Student: The target is the cellobiose-specific phosphotransferase system component IIA from Halobacteroidaceae, and the site is a mostly helical surface rich in glutamate.

Target sequence: MSQQVNLNKVAFNITLHGGNAKDLAHDALKAAKEGNNERAENLLEEAREEFNKGHEVQSQAMKQDDKEDKVYTNMLLAHAMDHLMAAKSEMVLIEELIELHQKVEG

Starting antibody Fv: VH: EVQLQQSGAELVKPGASVKLSCTSSGFTSTYAIIQWVKQRPEEGLEWIGRIRTVNGKTKYDPKFQGKATITVDTSSNTAYLQLNSLTSEDTALYYCTRIEYLRYKEVNYWGQGTLVTVSA VL: DIQMTQSPASLSASVGETVTITCRASGNIKNLLSWFQQKQGKSPQLLVYSASKLADGVPSRFSGSGSGTQYSLKINSLQPEDFGTYYCQHSRTYPKTFGGGTKLEIK

Here is the predicted structure of the unmutated complex.
């Protein structure tokens, strides 16, 4: 298998899990706005699992580079890693918004 | 098809403890809420509490705080309800229920119930 | 804690009739209300969630409605298999309290 094909597959998987995590977190916020806090917490737990899957794909790719004593990347992988970190940042803010909404609703 | 199988009937003495089980099978989501519900003879339904299967976090009705303890074993997909310091007021049918929050719907499954009889 | 007041406590009706059961919450439950049916000797089964959404496999003659603190379950064209006790339950806050139940008997 070419090294470029493997990097593109890694980038796709990171992006997929990051996107899923972000979507689930927004669904959780929507549930919290409707007052359905139990549903919101469940969706947040799913979002965290999706992020962890993306993070694991990224970590495994970094371990492969370390074993080969090289650094391999391309623009797709760089964008995928940024997307995953943006998804994490969004999730953290959404968690805070859910907590705030719960305190205001009371 | 999701199935909740509860443990068999219990006949126990006042002051004792009992631990009921509820085993889930056939489920499509591992992110579930297991709840316990009490029904005394010829009476309505009473919510005891719930546990999240993924992290074991619980919530209880204050009336059952100290009386009931809910736990889960994720390796066997089994939730437990422990009832302490049993009295005749604890004689009841106990149900477990499972809630799954899917992206576009909610489902709620019920076990067959476990009768607990507290008799001197 | 939010309390649920369910009425009537019992109801007799004939096959083919339409009946309505109501639940009133002591505070706004934001449509986070479920309806359950319990037939004699059986476990409860979910009929309606989120006030108006029908659970899978539930006949369309069942419908839920309401908002805020007032909610209703309507059963059109009663069938013999609709006998039993009906409960509402809110899920807005903990504890998730049930209404007192409505026993539906066919005349």
């Amino acid at each position: 298998m070419s090294q470029q094909v493997n990097l593109n597959k890694v980038a796709f998987n990171i992006t997929l899990h990051g996107g899923n995590a972000k979507d689930l977190a927004h669904d959780a916020l929507k549930a919290a706005k409707e007052g359905n806090n139990e549903r919101a917490e469940n969706l947040l737990e799913e979002a965290r699992e999706e992020f962890n899957k993306g993070h694991e794909v990224q970590s495994q790719a970094m371990k492969q580079d370390d074993k080969e004593d090289k650094v391999y990347t391309n623009m797709l992988l760089a964008h995928a890693m940024d997307h995953l970190m943006a998804a994490k940042s969004e999730m953290v803010l959404i968690e805070e918004l859910i907590e705030l909404h719960q305190k205001v609703e009371g | 098809e999701v199935q909740l199988q509860q443990s068999g009937a219990e006949l126990v003495k006042p002051g004792a403890s009992v631990k009921l089980s509820c085993t889930s099978s056939g489920f499509t989501s591992t992110y579930a809420i297991i709840q316990w519900v009490k029904q005394r003879p010829e009476e309505g339904l009473e919510w005891i509490g719930r546990i999240r299967t993924v992290n074991g976090k619980t919530k209880y009705d204050p009336k059952f705080q100290g009386k009931a303890t809910i736990t889960v074993d994720t390796s066997s997909n089994t939730a437990y309800l422990q009832l302490n310091s049993l009295t005749s007021e604890d004689t009841a049918l106990y149900y477990c229920t499972r809630i799954e929050y899917l992206r576009y719907k909610e489902v709620n499954y019920w076990g067959q119930g476990t009768l607990v009889t507290v008799s001197a | 804690d939010i309390q649920m007041t369910q009425s009537p406590a019992s109801l007799s009706a004939s096959v083919g009739e339409t009946v309505t059961i109501t639940c009133r919450a002591s505070g706004n439950i934001k449509n986070l209300l479920s309806w359950f049916q319990q037939k004699q000797g059986k476990s409860p089964q979910l009929l309606v969630y989120s006030a108006s959404k029908l659970a899978d496999g539930v006949p369309s003659r069942f419908s839920g409605s309401g908002s805020g603190t007032q909610y209703s379950l309507k059963i059109n064209s009663l069938q013999p298999e609709d006998f039993g006790t009906y409960y509402c339950q809110h899920s807005r806050t903990y504890p998730k309290t049930f209404g007192g139940g409505t026993k539906l008997e066919i005349k």

Numbering runs sequentially along each chain, with no antibody scheme. How do the two proteins meet?

Tutor: Every structure and binding outcome here is computed rather than measured. Heavy-chain Arg50 and light-chain Lys96 form salt bridges with target Glu38, and heavy-chain Arg52 pairs with target Glu41. Heavy-chain Tyr31 and Tyr101 lie along the same helix, while light-chain Lys30 and Arg92 reach target Glu105.

Student: Does heavy-chain Y101W bring about stronger binding than the starting design's?

Tutor: No, predicted binding is about the same, so the start remains the working design. In CDR-H3, tryptophan covers target Glu38, Arg39 and Asn42 as tyrosine does, but loses the hydrogen bond to Glu38. Heavy-chain Arg52 gains contact with target Asn42, while heavy-chain Leu102 loses its backbone bond to target Arg39.

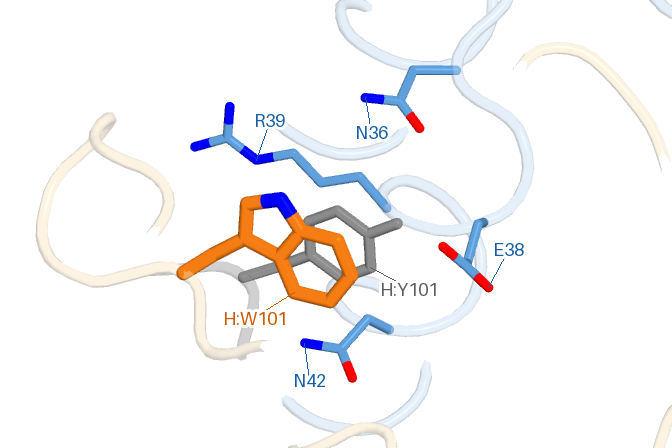
Heavy-chain Y101W, with the old side chain gray, the new one orange, and target Asn36, Glu38, Arg39 and Asn42 blue. Dashes in these pictures mark polar contacts in a single prediction; the description keeps to bonds found in a majority of the models.

Student: Would heavy-chain S29D be a step backward?

Tutor: No, the prediction is more like standing still. Neither side chain at this CDR-H1 position keeps a steady contact with the target.

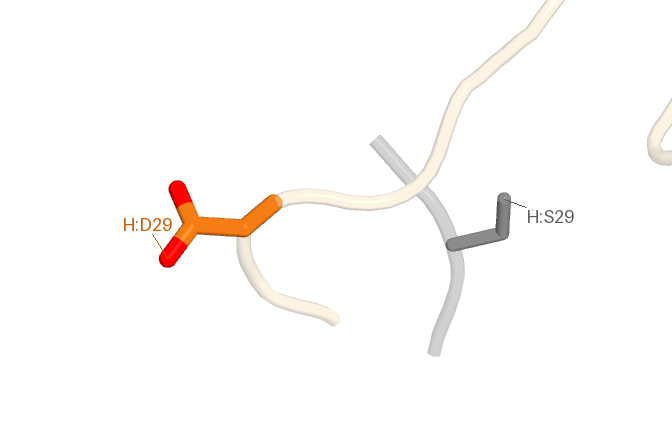
Heavy-chain S29D, with the old binder laid onto the new pose.

Student: Should I expect heavy-chain Y31D/Y101R to boost binding?

Tutor: No, expect a steep decline, with no reliable pose. Aspartate brings negative charge where Tyr31 lies against target Glu45, Glu46 and Glu49, and arginine removes the ring at 101. Either could be responsible.

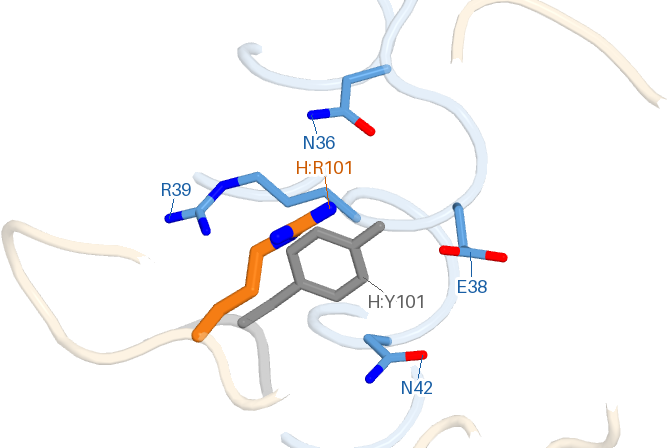
Heavy-chain Y101R, laid onto the earlier pose beside target Glu38, Arg39 and Asn42.

Student: After heavy-chain S29G, does the antibody bind more or less tightly?

Tutor: Apparently neither; predicted binding looks unchanged. Glycine makes no lasting contact either, so this side chain seems to matter little.

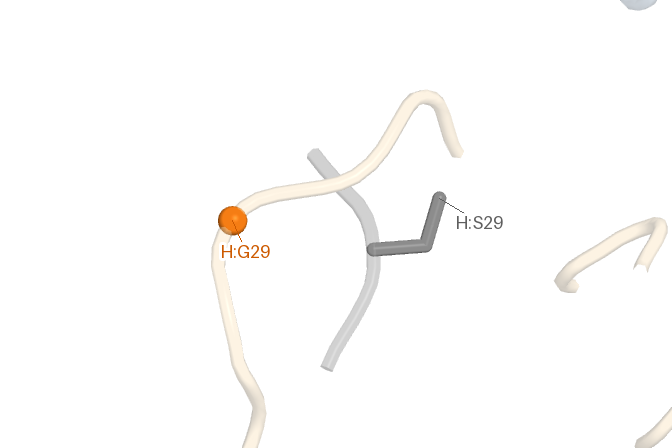
Heavy-chain S29G, with the old binder superimposed on the new pose.

Student: Could heavy-chain V54M/K105I boost affinity?

Tutor: No, modelled binding stays level. In CDR-H2, Val54 rests against target Glu45, which methionine only grazes. Ile105 gains a backbone hydrogen bond to target Arg39, so a small loss and gain may cancel.

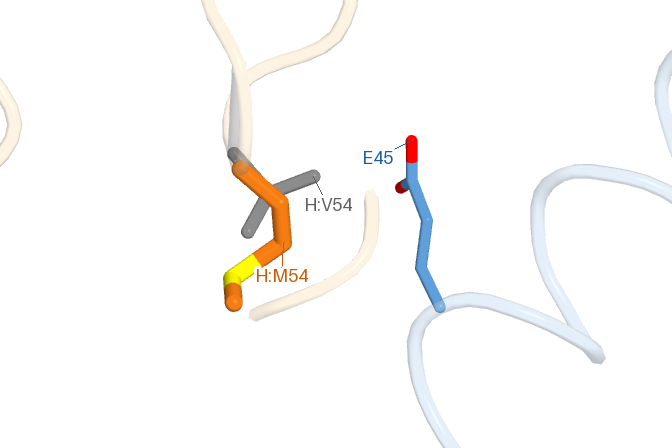
Heavy-chain V54M beside target Glu45.

Student: Does heavy-chain R52K/Y101K strengthen binding?

Tutor: No, predicted binding weakens greatly, and the mutant cannot be placed with confidence. Lysine lacks both arginine's broad guanidinium group, which engages target Glu41, and tyrosine's ring. Positive charge alone seems insufficient on this acidic surface.

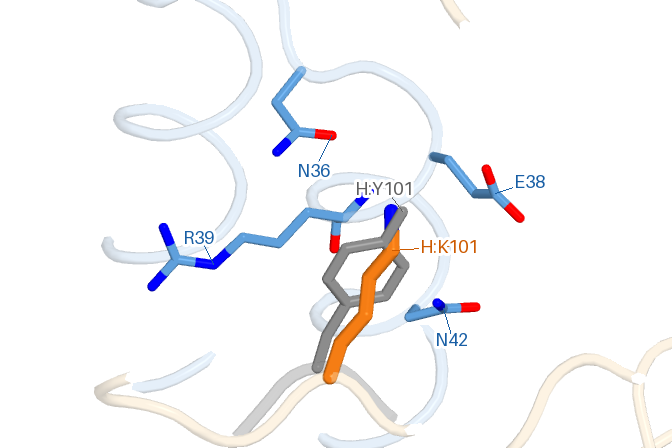
Heavy-chain Y101K near target Glu38, Arg39 and Asn42.

Student: Would heavy-chain I99N/L102F be a step backward?

Tutor: Yes, computed binding worsens sharply, leaving the pose uncertain. Ile99 only brushes target Glu38, and Leu102 bonds to target Arg39 through its backbone, so the contacts don't explain the loss. CDR-H3 may change shape.

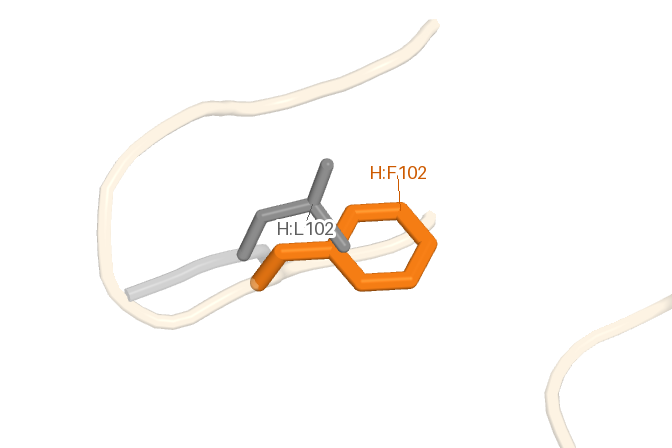
Heavy-chain L102F, with no target residue close enough to draw.

Student: Should I expect a boost from heavy-chain A32N/R103Q?

Tutor: No, expect no change. Position 32 still only skims target Asn42. Gln103 keeps the backbone bond to target Arg39 but gives up the salt bridge to target Asp27, which suggests that bridge is dispensable.

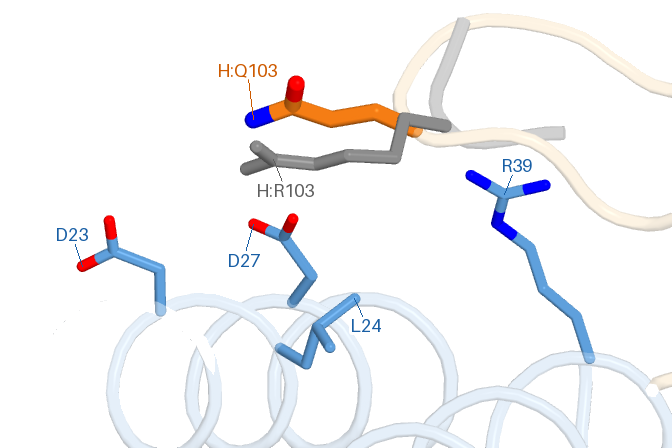
Heavy-chain R103Q with target Asp23, Leu24, Asp27 and Arg39.

Student: After heavy-chain R52N/Y101Q, is binding tighter or looser?

Tutor: Far looser, the prediction suggests, with no dependable pose. These smaller, neutral amides can supply neither the salt bridge to target Glu41 nor a ring over target Glu38, Arg39 and Asn42. Both losses may contribute.

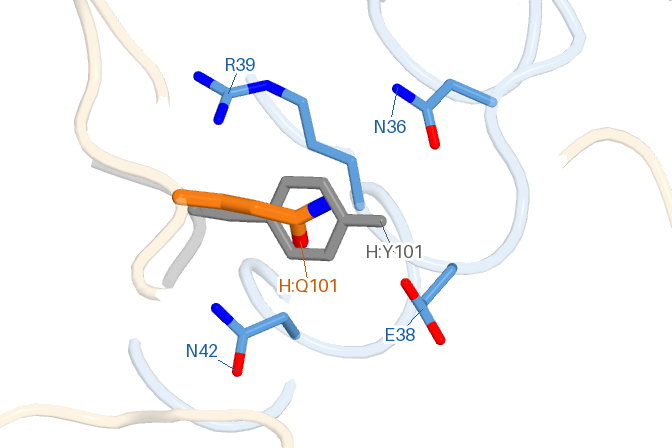
Heavy-chain Y101Q beside target Glu38, Arg39 and Asn42.

Student: Could heavy-chain Y101K/Y104F raise affinity?

Tutor: No, it is predicted to reduce binding severely, and no clear pose emerges. Tyr104 hardly meets target Arg39, so losing the well-packed Tyr101 is the likelier cause, though the pair doesn't isolate it.

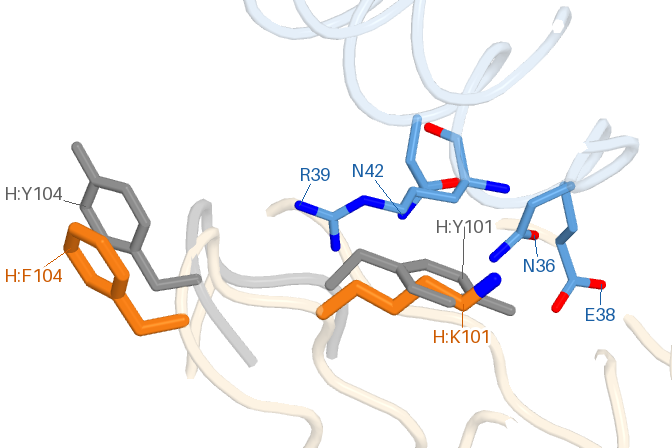
Heavy-chain Y101K/Y104F, laid onto the earlier pose near target Glu38, Arg39 and Asn42.

Student: Does heavy-chain L102I bring about stronger binding?

Tutor: No, predicted binding matches the working design, still the starting antibody. Position 102 loses its backbone bond to target Arg39, but heavy-chain Lys105 gains one, perhaps compensating.

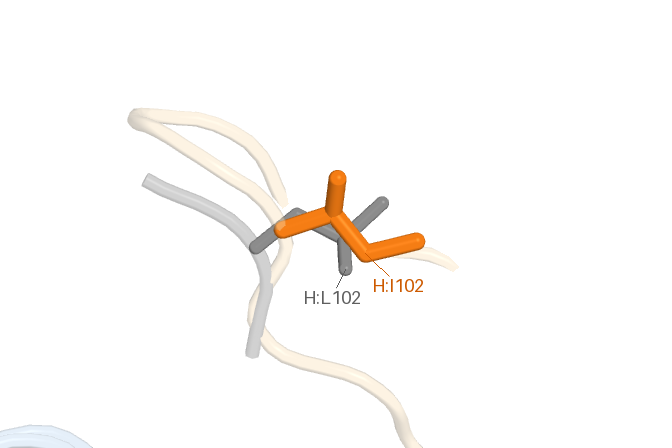
Heavy-chain L102I in close-up.

Student: Would heavy-chain Y31F be a step backward?

Tutor: No, a predicted step forward, and this mutant becomes the working design. Phenylalanine keeps the backbone bond to target Asn42 and the packing against target Glu45, Glu46 and Glu49. A ring can lie on glutamate's methylene groups without a hydroxyl, though the unchanged contacts don't explain the gain.

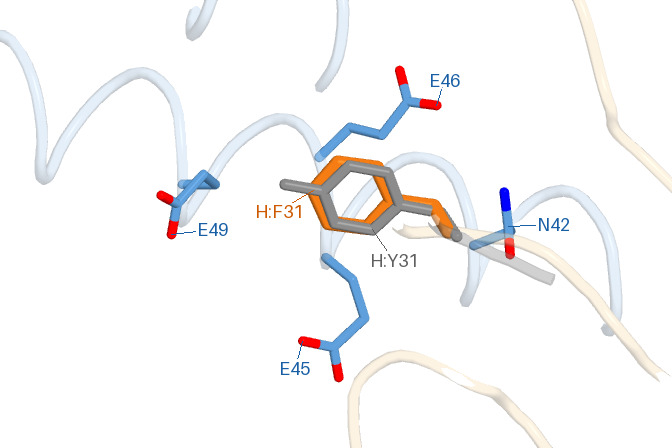
Heavy-chain Y31F with target Asn42, Glu45, Glu46 and Glu49.

Student: Should I expect heavy-chain R52E to boost binding?

Tutor: No, expect a large decline and no trustworthy pose. Replacing the salt-bridge partner of target Glu41 with another acid probably turns attraction into repulsion.

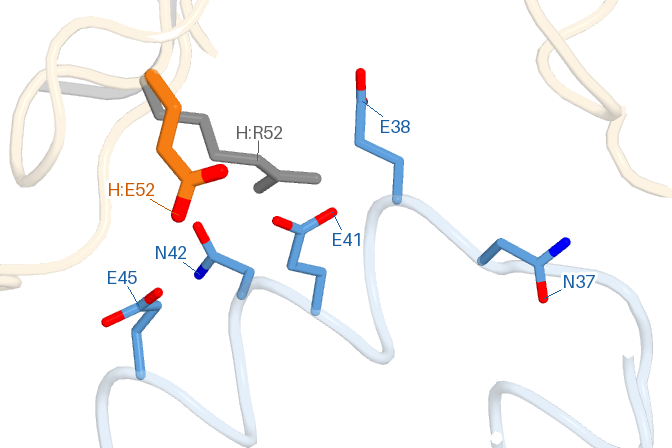
Heavy-chain R52E, laid onto the earlier pose near target Glu38, Glu41 and Glu45.

Student: After heavy-chain Y101W/L102T, does the antibody bind more or less tightly?

Tutor: More tightly, by prediction, and both mutations join Phe31 in the working design. Trp101 keeps the packing on target Glu38, Arg39 and Asn42 without tyrosine's hydrogen bond, and Thr102 retains the backbone bond to Arg39. Heavy-chain Arg52 gains a bond to the backbone of target Glu38. Y101W alone is neutral in the starting design, so the gain may come from threonine or from the combination.

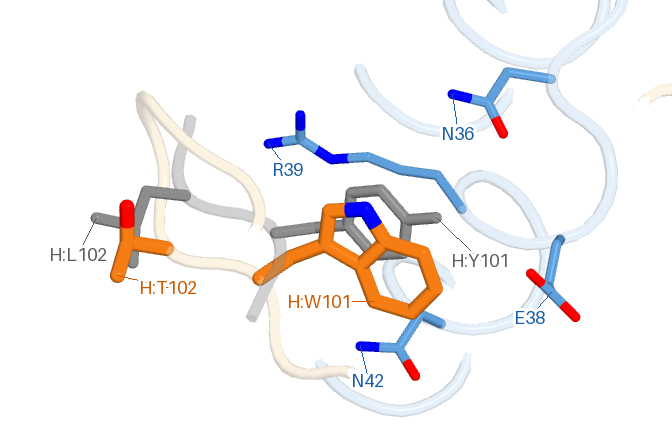
Heavy-chain Y101W/L102T beside target Glu38, Arg39 and Asn42.

Student: Could heavy-chain R52L boost affinity?

Tutor: No, modelled binding falls steeply, with no convincing pose. Leucine cannot replace arginine's hydrogen bond to the target Glu38 backbone, and a purely hydrophobic group probably suits this polar patch poorly.

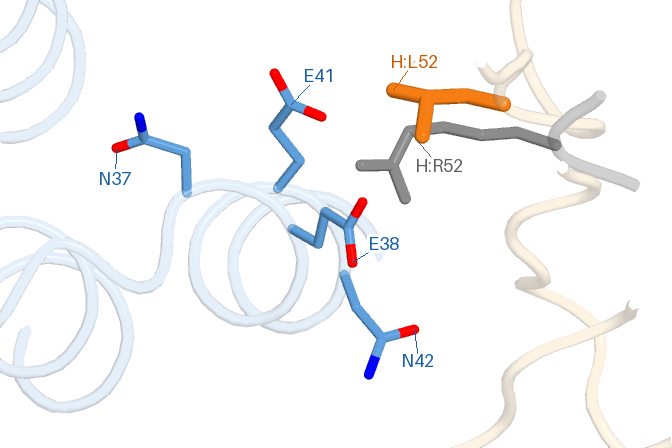
Heavy-chain R52L near target Glu38, Glu41 and Asn42.

Student: Does heavy-chain R52H/light-chain R92K bring about stronger binding?

Tutor: Yes, stronger binding is predicted, and both are carried forward. His52 gives up the bond to the target Glu38 backbone, but lies against target Glu41 and Glu45 and hydrogen-bonds to target Asn42. Heavy-chain Arg50 gains a salt bridge, and Asn55 a hydrogen bond, to target Glu41. The backbone bond to target Asn42 passes from heavy-chain Phe31 to Ala32, while heavy-chain Ile33 and Val54 lose some packing.

Light-chain Lys92 loses arginine's bonds to target Gly35 and Glu105. That points to the rearrangement around histidine as the source of the gain, but neither mutation appears alone.

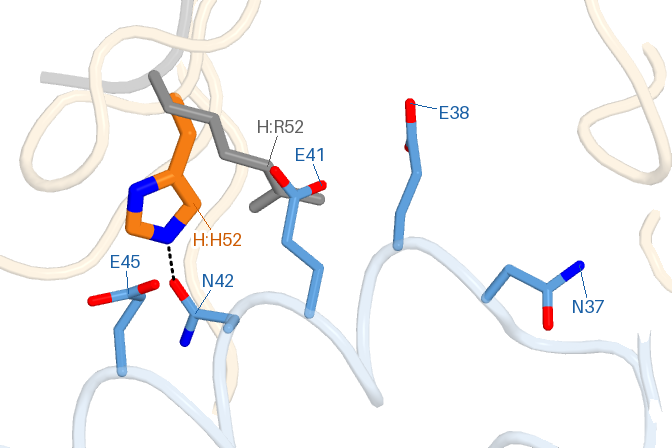
Heavy-chain R52H with target Glu38, Glu41, Asn42 and Glu45.

Student: Would heavy-chain Y104D/light-chain Y94F be a step backward?

Tutor: No, computed binding stands still, and the working design stays. Light-chain Phe94 loses the hydrogen bond to target Glu38 but still rests against it, so the hydroxyl seems optional. Heavy-chain position 104 only grazes target Arg39 either way.

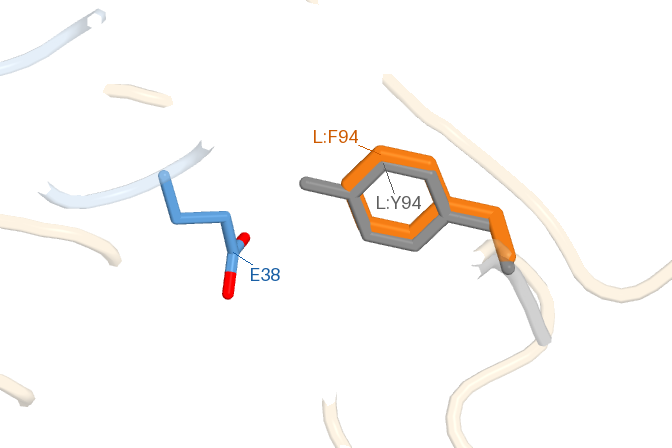
Light-chain Y94F beside target Glu38.

Student: Should I expect heavy-chain H52L/W101H to boost binding?

Tutor: No, expect a sharp decline, with the pose unresolved. Leucine cannot make histidine's bond to target Asn42, and the ring at 101 shrinks. Leucine at 52 is damaging by itself in an earlier design, so this says little about His101.

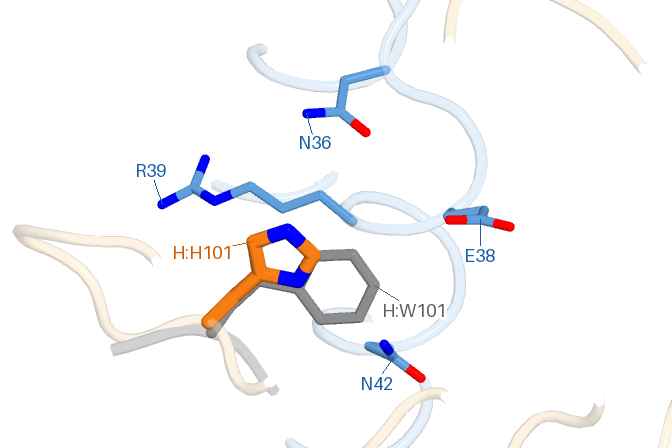
Heavy-chain W101H near target Glu38, Arg39 and Asn42.

Student: Which design comes out best overall?

Tutor: The one with heavy-chain Y31F/R52H/Y101W/L102T and light-chain R92K. It is predicted to bind far better than the start, with a confidently modelled interface.

Final sequence: VH: EVQLQQSGAELVKPGASVKLSCTSSGFTSTFAIIQWVKQRPEEGLEWIGRIHTVNGKTKYDPKFQGKATITVDTSSNTAYLQLNSLTSEDTALYYCTRIEWTRYKEVNYWGQGTLVTVSA VL: DIQMTQSPASLSASVGETVTITCRASGNIKNLLSWFQQKQGKSPQLLVYSASKLADGVPSRFSGSGSGTQYSLKINSLQPEDFGTYYCQHSKTYPKTFGGGTKLEIK

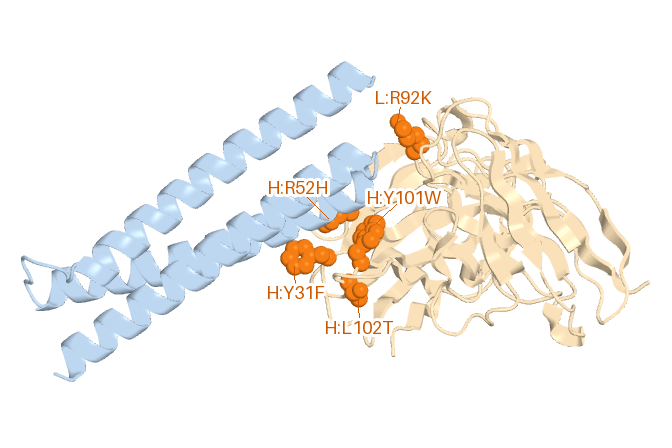
The whole final complex, with the target pale blue, the binder pale orange and the side chains that differ from the start as orange spheres.

Student: What does this target want from a binder?

Tutor: The predictions favor aromatic rings along its acidic helix: heavy-chain Phe31 over target Glu45, Glu46 and Glu49, and a large ring at heavy-chain 101 over target Glu38, Arg39 and Asn42, best as tryptophan with Thr102 alongside. At heavy-chain 52 they favor a flat, hydrogen-bonding group, either arginine or, in the best design, histidine.

Around these, the favored design meets target Glu38 with heavy-chain Arg50 and light-chain Lys96, and target Glu105 with light-chain Lys30, though no mutant tests those salt bridges. The CDR-H3 backbone holds target Arg39, and heavy-chain positions 29, 103 and 104 seem tolerant.

The predictions disfavor glutamate or leucine at heavy-chain 52. On the weaker evidence of paired mutations, they also disfavor heavy-chain Asp31, heavy-chain I99N/L102F, and trading the ring at heavy-chain 101 for a flexible polar side chain, even a positively charged one.